The target was the PDZ domain of sorting nexin-27 from Rattus norvegicus.

Target sequence: VVRIVKSESGYGFNVRGQVSEGGQLRSINGELYAPLQHVSAVLPGGAADRAGVRKGDRILEVNGVNVEGATHKQVVDLIRAGEKELILTVLSVP

Starting binder: QFRFRRAAGGISREAWLEFFAAVAEDIYDDIREEGVARRRWRRFVARIVEDHAEIFFDPEDGAPTVDEATDILLELVERVERARQ

Structure prediction before any mutation:
């Protein structure tokens, strides 16, 4: 679980993933999940970087809401729903 | 050219350029994957910027507007295209 507080540079990361919902289950670290959005870029020195978010992290929950199989828009909207704070549950992939 | 934001607070111009270059790579991949026609690139990029504004940056007085950020990213996307040819 990672807490990210928005700064003058925003949260400082990009997220990518499916536009549609659902999809085939995938194995991540030995567990099966519906497709997850992932962190595709992190601003060096930004809020996400300082909180320990790394490129490649898969996003399982946003602000306590499970986002397995969610669309990209659903995830982005949930990230933006907080005013200045974002809580992510991520799965780091070696 | 890149008057995106001030460097106060420890984030260098180079860090911003590196980040937006990575975002531009992602956008170009989306453009190719979805088959977005060249005439629609600006609108496509603008939609992404609008959807991600508070994620990429926090607009303040004098910070890039959506239009300004779109222009910056579109230029970077075009650079990605040229670099991959």

All structures here were predicted by computer, and every effect was calculated from the modelled interface rather than measured.

## Mutant 1: D61T

D61T, in a binder loop, gave a better predicted binder than the starting design. Asp61 had made no steady contact, whereas Thr61 lay against the target's Glu8 and hydrogen-bonded to its backbone. A neutral hydroxyl probably suited this acidic neighbor better than a carboxylate did. The mutant became the incumbent, the design on which further changes were made.

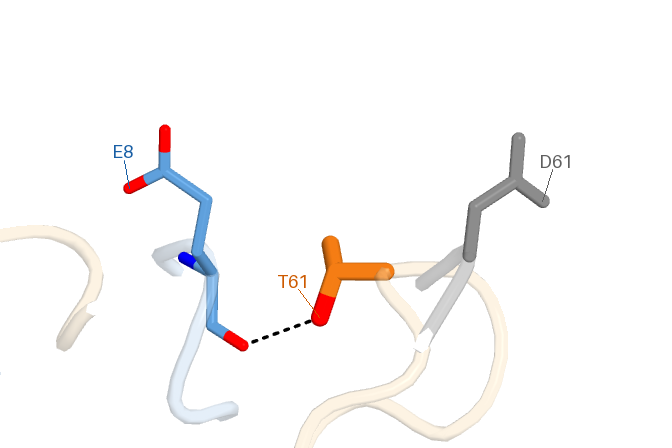
D61T beside target Glu8, with the old binder laid onto the new pose, the old side chain gray, the new one orange and target residues blue. These views use one predicted model apiece and draw its polar contacts as dashes; a bond that most other predictions lack is treated as absent in the text.

## Mutant 2: D58A

The loop change D58A left predicted binding about the same. Asp58 had rested against the target's Glu8, while alanine touched its Ser9 instead, and the binder's Glu54 lost a salt bridge to target Arg80. The carboxylate at position 58 seemed dispensable, but the incumbent stayed.

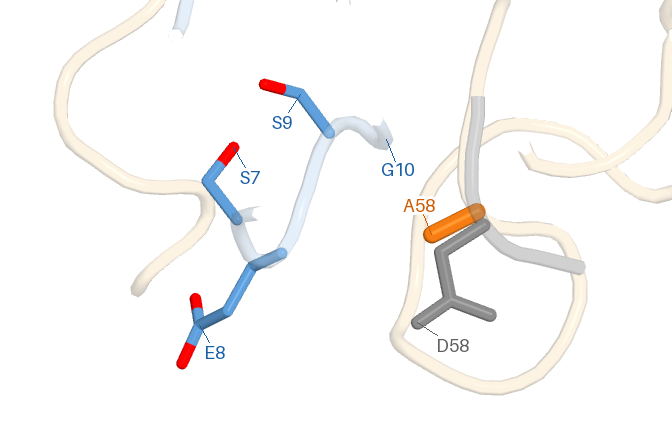
D58A with target Ser7, Glu8, Ser9 and Gly10.

## Mutant 3: F57R

F57R, in the same loop, was a predicted loss and was dropped. Phe57 had only grazed the target's Ser9 and Gly10, yet with arginine the binder could not be placed reliably. Such light contacts do not explain the result; the ring may have supported the binder's own structure.

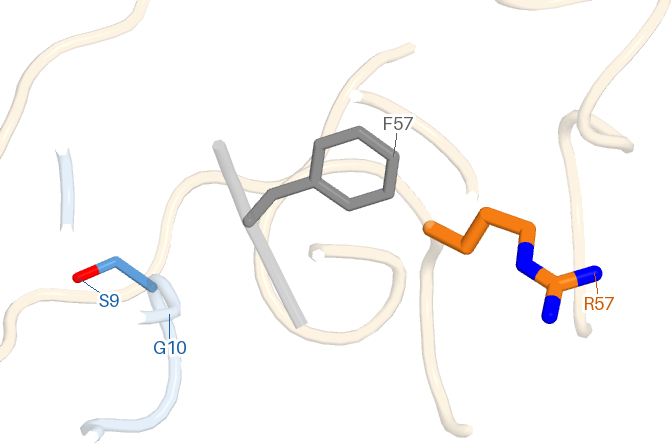
F57R laid onto the earlier design's pose, near target Ser9 and Gly10.

## Mutant 4: W16Y

In helix 1, W16Y made no appreciable difference to predicted binding. Tyrosine met the target's Ser9 and Leu43 as tryptophan had, although the binder's Thr61 lost its hydrogen bond to the backbone of target Glu8. The smaller ring apparently served equally well, and the incumbent was unchanged.

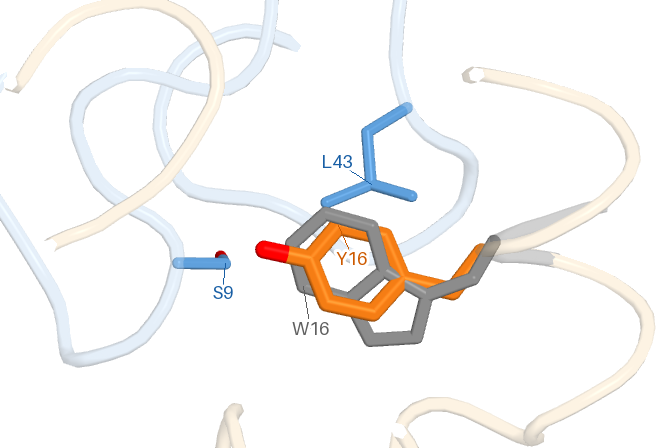
W16Y with target Ser9 and Leu43.

## Mutant 5: D30Q

D30Q, farther along helix 1, was predicted to be neutral and was not kept. Asp30 had formed a salt bridge with the target's Arg16, which glutamine merely touched. The binder's Glu33 picked up a bridge to that arginine, perhaps compensating for the missing charge.

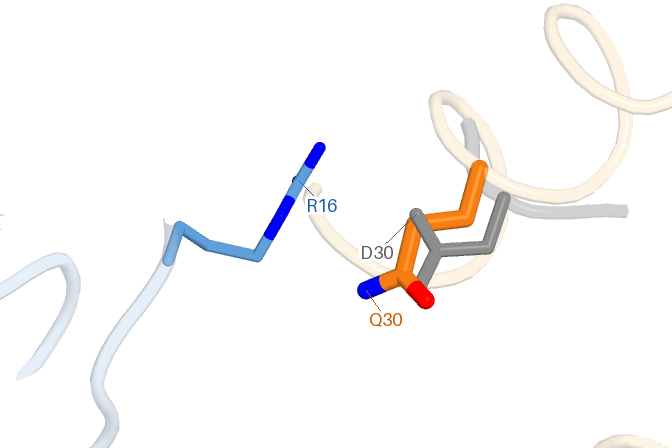
D30Q beside target Arg16.

## Mutant 6: I11Q and F19I

Combining I11Q in a loop with F19I in helix 1 produced a far poorer predicted binder. Ile11 had covered the target's Leu43 and Gly45, and Phe19 had nestled among its Gly12, Phe13, Ala41, Val42 and Leu43. The mutant had no dependable bound arrangement. Disrupted hydrophobic packing was the likely cause, though the effects of the changes could not be separated. Neither was kept.

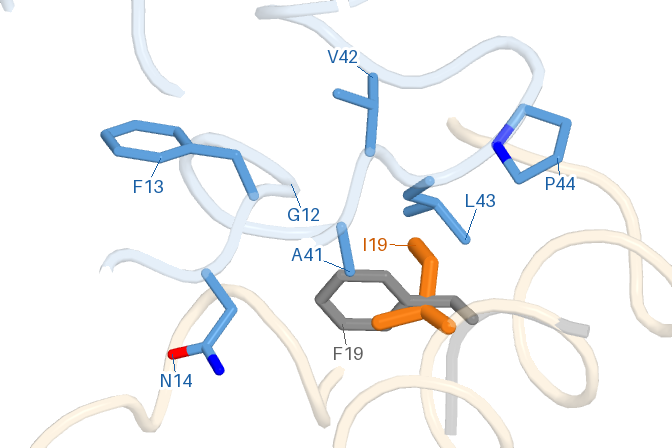
F19I laid onto the earlier design's pose, with target Gly12 to Asn14 and Ala41 to Pro44.

## Mutant 7: D58N

The loop change D58N was predicted to boost binding. Asparagine kept aspartate's contact with the target's Glu8, reached its Ser9 and hydrogen-bonded to the backbone of its Ser7. Since alanine had removed the charge without benefit, the gain probably came from the amide, which can donate a hydrogen bond as a carboxylate cannot. Asn58 joined Thr61 in the incumbent.

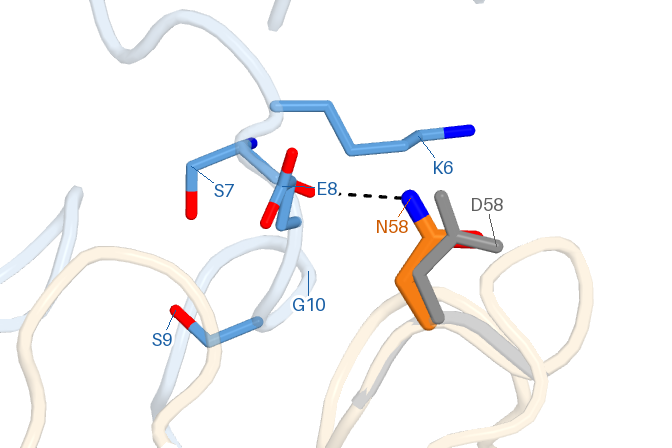
D58N with the target loop from Lys6 to Gly10.

## Mutant 8: D30W

With D30W in helix 1, predicted binding held level, and the incumbent stood. Tryptophan traded the salt bridge with target Arg16 for packing against that residue and target His72. The binder also gained contacts from Gly9 to target Glu8 and from Asp29 to target Arg16, while its Ala8 and Val23 lost theirs. These exchanges may have roughly cancelled.

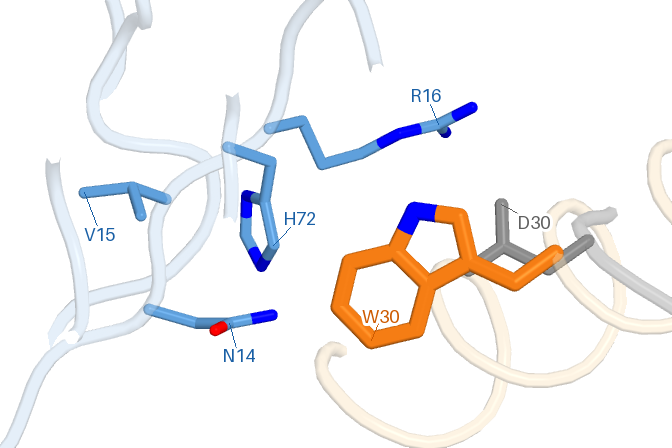
D30W with target Asn14, Val15, Arg16 and His72.

## Mutant 9: I55R

I55R, in the loop after helix 2, brought a large predicted loss and was discarded. Ile55 had fitted against the target's Phe13, Ile79 and Arg80, with main-chain hydrogen bonds to its Tyr11, Gly12 and Phe13. Arginine still touched Ile79 and bonded to target Asn14, but the backbone pairing vanished, as did hydrogen bonds from binder His52 and Ala53 to target His72 and Arg80. A long, charged side chain seemed ill suited to this largely hydrophobic pocket.

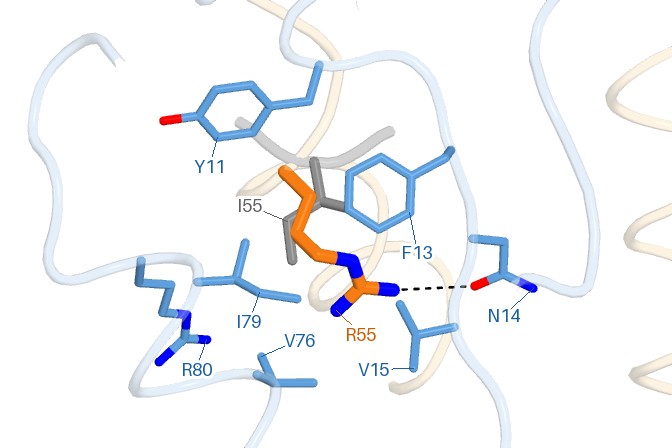
I55R among target residues including Phe13, Asn14, Ile79 and Arg80.

## Mutant 10: F56L

F56L, at the next loop position, yielded a predicted gain and entered the incumbent. Both phenylalanine and leucine leaned on the target's Asn14, so the contacts do not explain the difference. The smaller side chain may simply have fitted more easily.

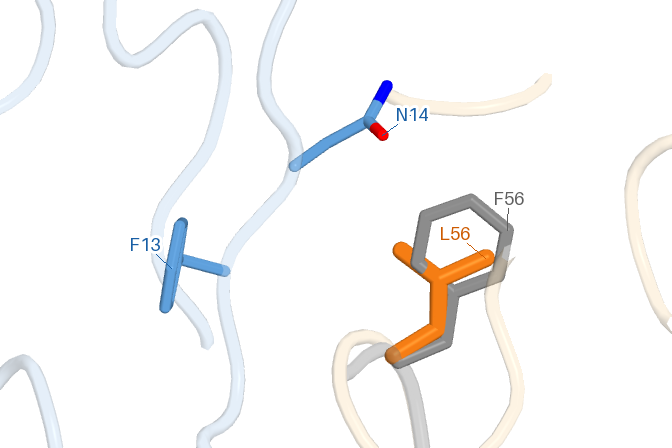
F56L beside target Phe13 and Asn14.

## Mutant 11: F19E

In helix 1, F19E was predicted to diminish binding sharply. The ring had covered the target patch formed by Gly12, Phe13 and Ala41 to Leu43, and with glutamate no convincing complex emerged. Burying a charge on a nonpolar surface is costly, which likely compounded the loss of the ring. The incumbent kept Phe19.

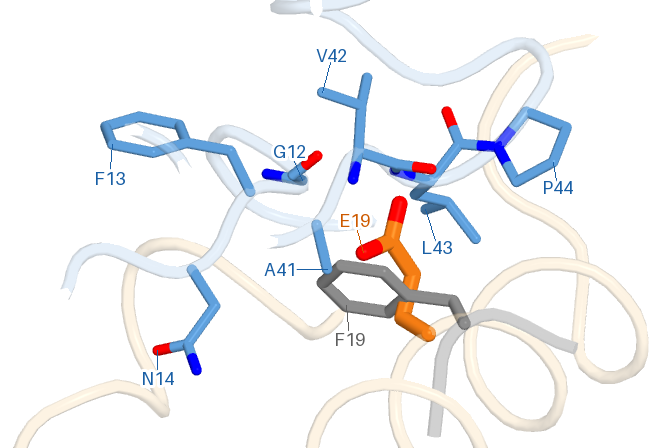
F19E laid onto the earlier design's pose, with target Gly12 to Asn14 and Ala41 to Pro44.

## Mutant 12: D26S and L56M

D26S in helix 1 and L56M in the loop together made a poorer predicted binder, and both were set aside. Serine still touched the target's Arg16 but lacked Asp26's hydrogen bonds to its Asn14 and Ser40. Methionine met Asn14 as leucine had, while binder Glu54 switched its salt bridge from target Arg80 to Lys6. The missing hydrogen bonds were a plausible cause, but this pairing isolated neither change.

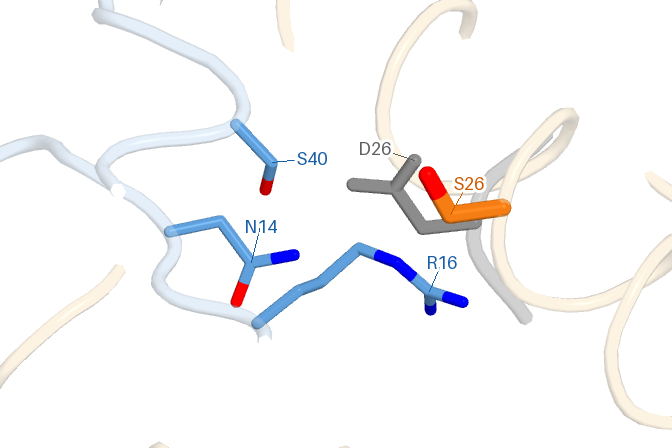
D26S with target Asn14, Arg16 and Ser40.

## Mutant 13: I55R

Repeated with Leu56 alongside, I55R again gave a far poorer predicted binder and was rejected. This time arginine kept the backbone bonds to target Gly12 and Phe13 and added a bond to Asn14, but it lost isoleucine's packing against target Ile79 and Arg80. The binder's His52 and Ala53 again lost their hydrogen bonds. Backbone pairing apparently could not make up for a mismatched side chain.

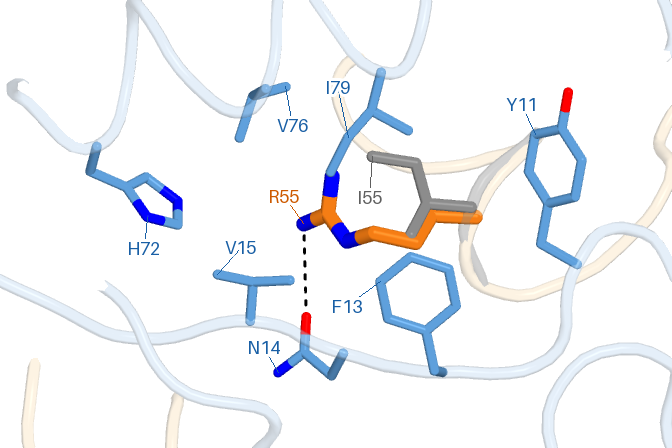
I55R among target residues including Phe13, Asn14, His72 and Ile79.

## Mutant 14: W16Q and E54G

W16Q in helix 1 and E54G in the loop were together predicted to boost binding, and both passed into the incumbent. Gln16 only brushed the target's Leu43, where tryptophan had lain against Ser9 and Leu43. Gly54 kept the backbone bond to target Tyr11 but gave up glutamate's contact with target Lys6 and salt bridge to Arg80.

Nearby, binder His52 gained contact with target Val76, Ile55 exchanged a backbone bond to target Phe13 for one to Tyr11, and Asn58 left target Ser9. Glycine's flexibility might have let the loop settle better, but neither change could be credited alone.

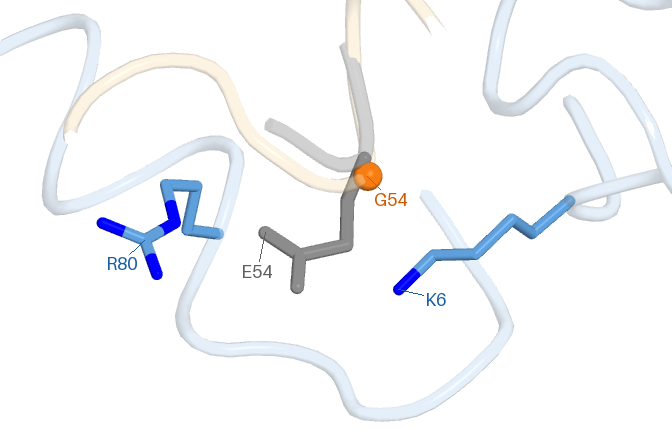
E54G with target Lys6 and Arg80.

## Mutant 15: D26H

D26H, in helix 1, registered as a predicted loss. Histidine lay against the target's Arg16 and Ser40 without reproducing aspartate's hydrogen bonds to Asn14 and Ser40, and binder Asp29 lost its salt bridge to Arg16. The same hydrogen bonds had disappeared with serine, which strengthened the case that they mattered. Asp26 was retained.

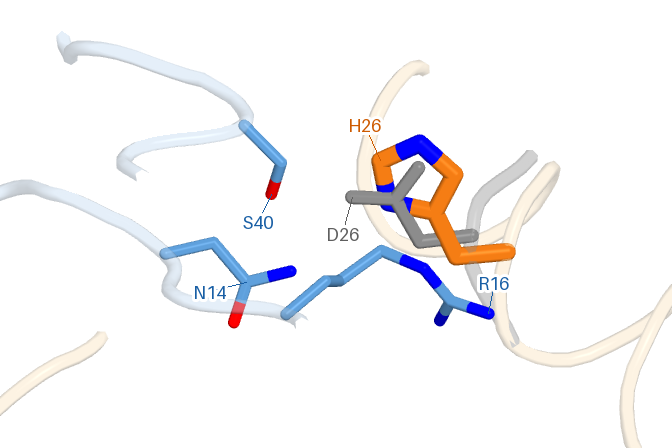
D26H with target Asn14, Arg16 and Ser40.

## Mutant 16: H52Y

The helix 2 change H52Y was predicted to diminish binding greatly and was not adopted. Like histidine, tyrosine hydrogen-bonded to the target's His72 and touched its Val76, so its own contacts did not account for the drop. However, binder Ala53 lost its backbone bond to target Arg80, and Asp29 its bridge to target Arg16, suggesting that the larger ring had shifted the binder.

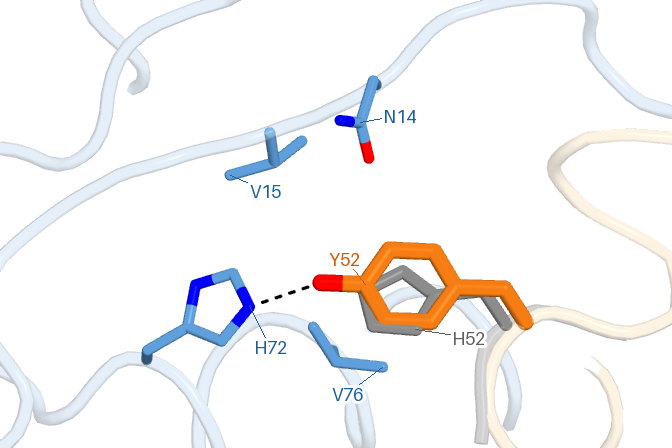
H52Y with target Asn14, Val15, His72 and Val76.

## Mutant 17: E18G and F19E

E18G and F19E, neighbors in helix 1, caused a large predicted loss, leaving the incumbent in place. Glu18 had scarcely reached the target's Pro44, while Phe19 had covered the patch around its Phe13 and Leu43. No reliable binding mode remained. F19E had done much the same alone, so it was probably sufficient, and removing the adjacent acid brought no rescue.

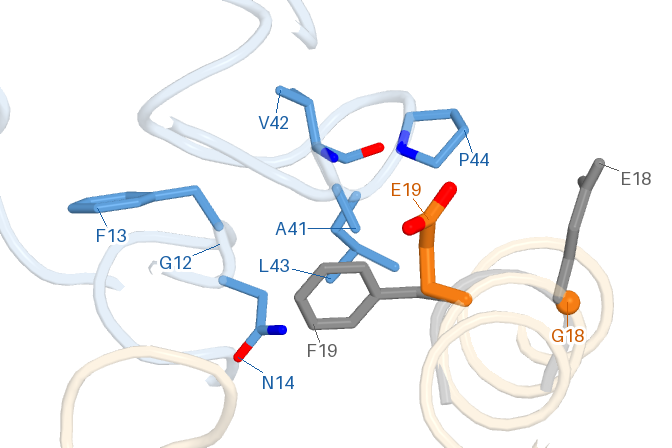
F19E and E18G with target Gly12 to Asn14 and Ala41 to Pro44.

## Mutant 18: N58D

The loop reversion N58D made a poorer predicted binder. Aspartate still met the target's Glu8 but lost the hydrogen bond to the backbone of its Ser7. This mirrored D58N and supported a role for the amide, so Asn58 stayed.

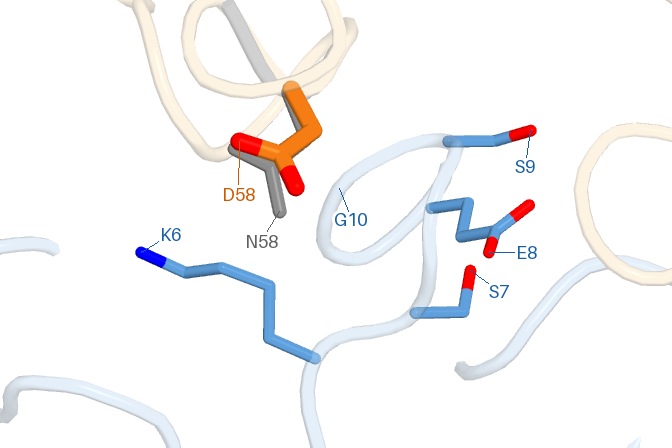
N58D with the target loop from Lys6 to Gly10.

## Mutant 19: A8I

A8I, in the loop before helix 1, brought neither a predicted gain nor a loss and was not carried forward. Alanine and isoleucine both touched the target's Glu8, a polar partner that presumably offered little to extra hydrophobic bulk.

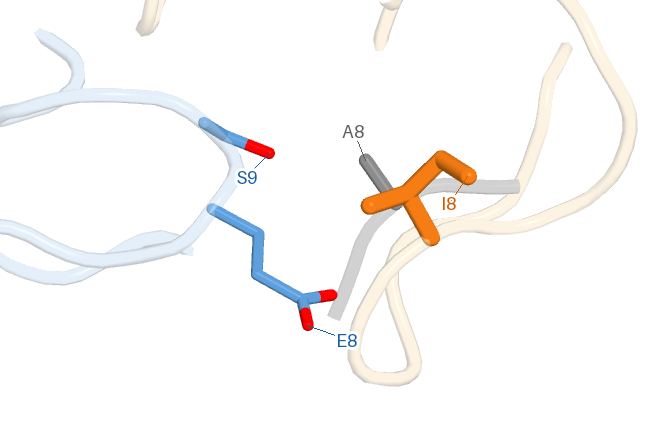
A8I beside target Glu8 and Ser9.

## The best design and what the target favors

Mutant 14 was the best overall. It carried W16Q, E54G, F56L, D58N and D61T, had a confidently modelled interface, and was a far better predicted binder than the start.

Final binder: QFRFRRAAGGISREAQLEFFAAVAEDIYDDIREEGVARRRWRRFVARIVEDHAGILFNPETGAPTVDEATDILLELVERVERARQ

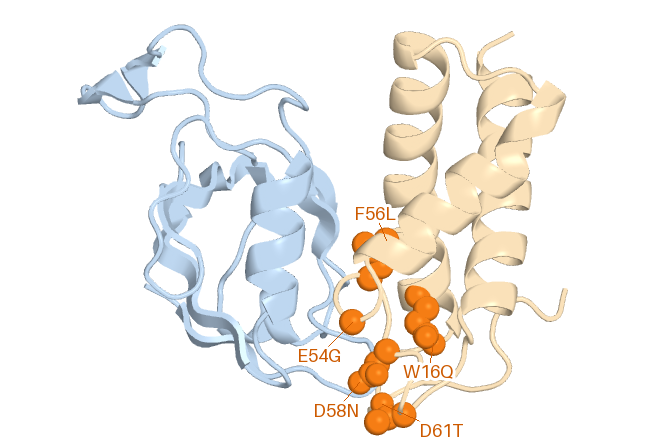
The final complex, with the target pale blue, the binder pale orange and side chains that differ from the start as orange spheres.

The predictions favored hydrophobic anchors at binder positions 19 and 55: phenylalanine on the target patch around Phe13 and Leu43, and isoleucine against target Phe13, Ile79 and Arg80, with the backbone of binder residues 54 and 55 paired to target Tyr11 and Gly12. Around them, compact polar side chains were preferred: Asp26 for target Asn14 and Ser40, His52 for target His72, Asn58 for the target's Ser7 backbone, and Thr61 beside its Glu8. Leucine outdid phenylalanine at binder position 56, and Gln16 with Gly54 was favored as a pair, while positions 8 and 30 tolerated the changes tried.

The predictions argued against charge at either anchor, tyrosine at 52, arginine at 57, aspartate at 58 or 61, and side chains at 26 that gave up aspartate's hydrogen bonds.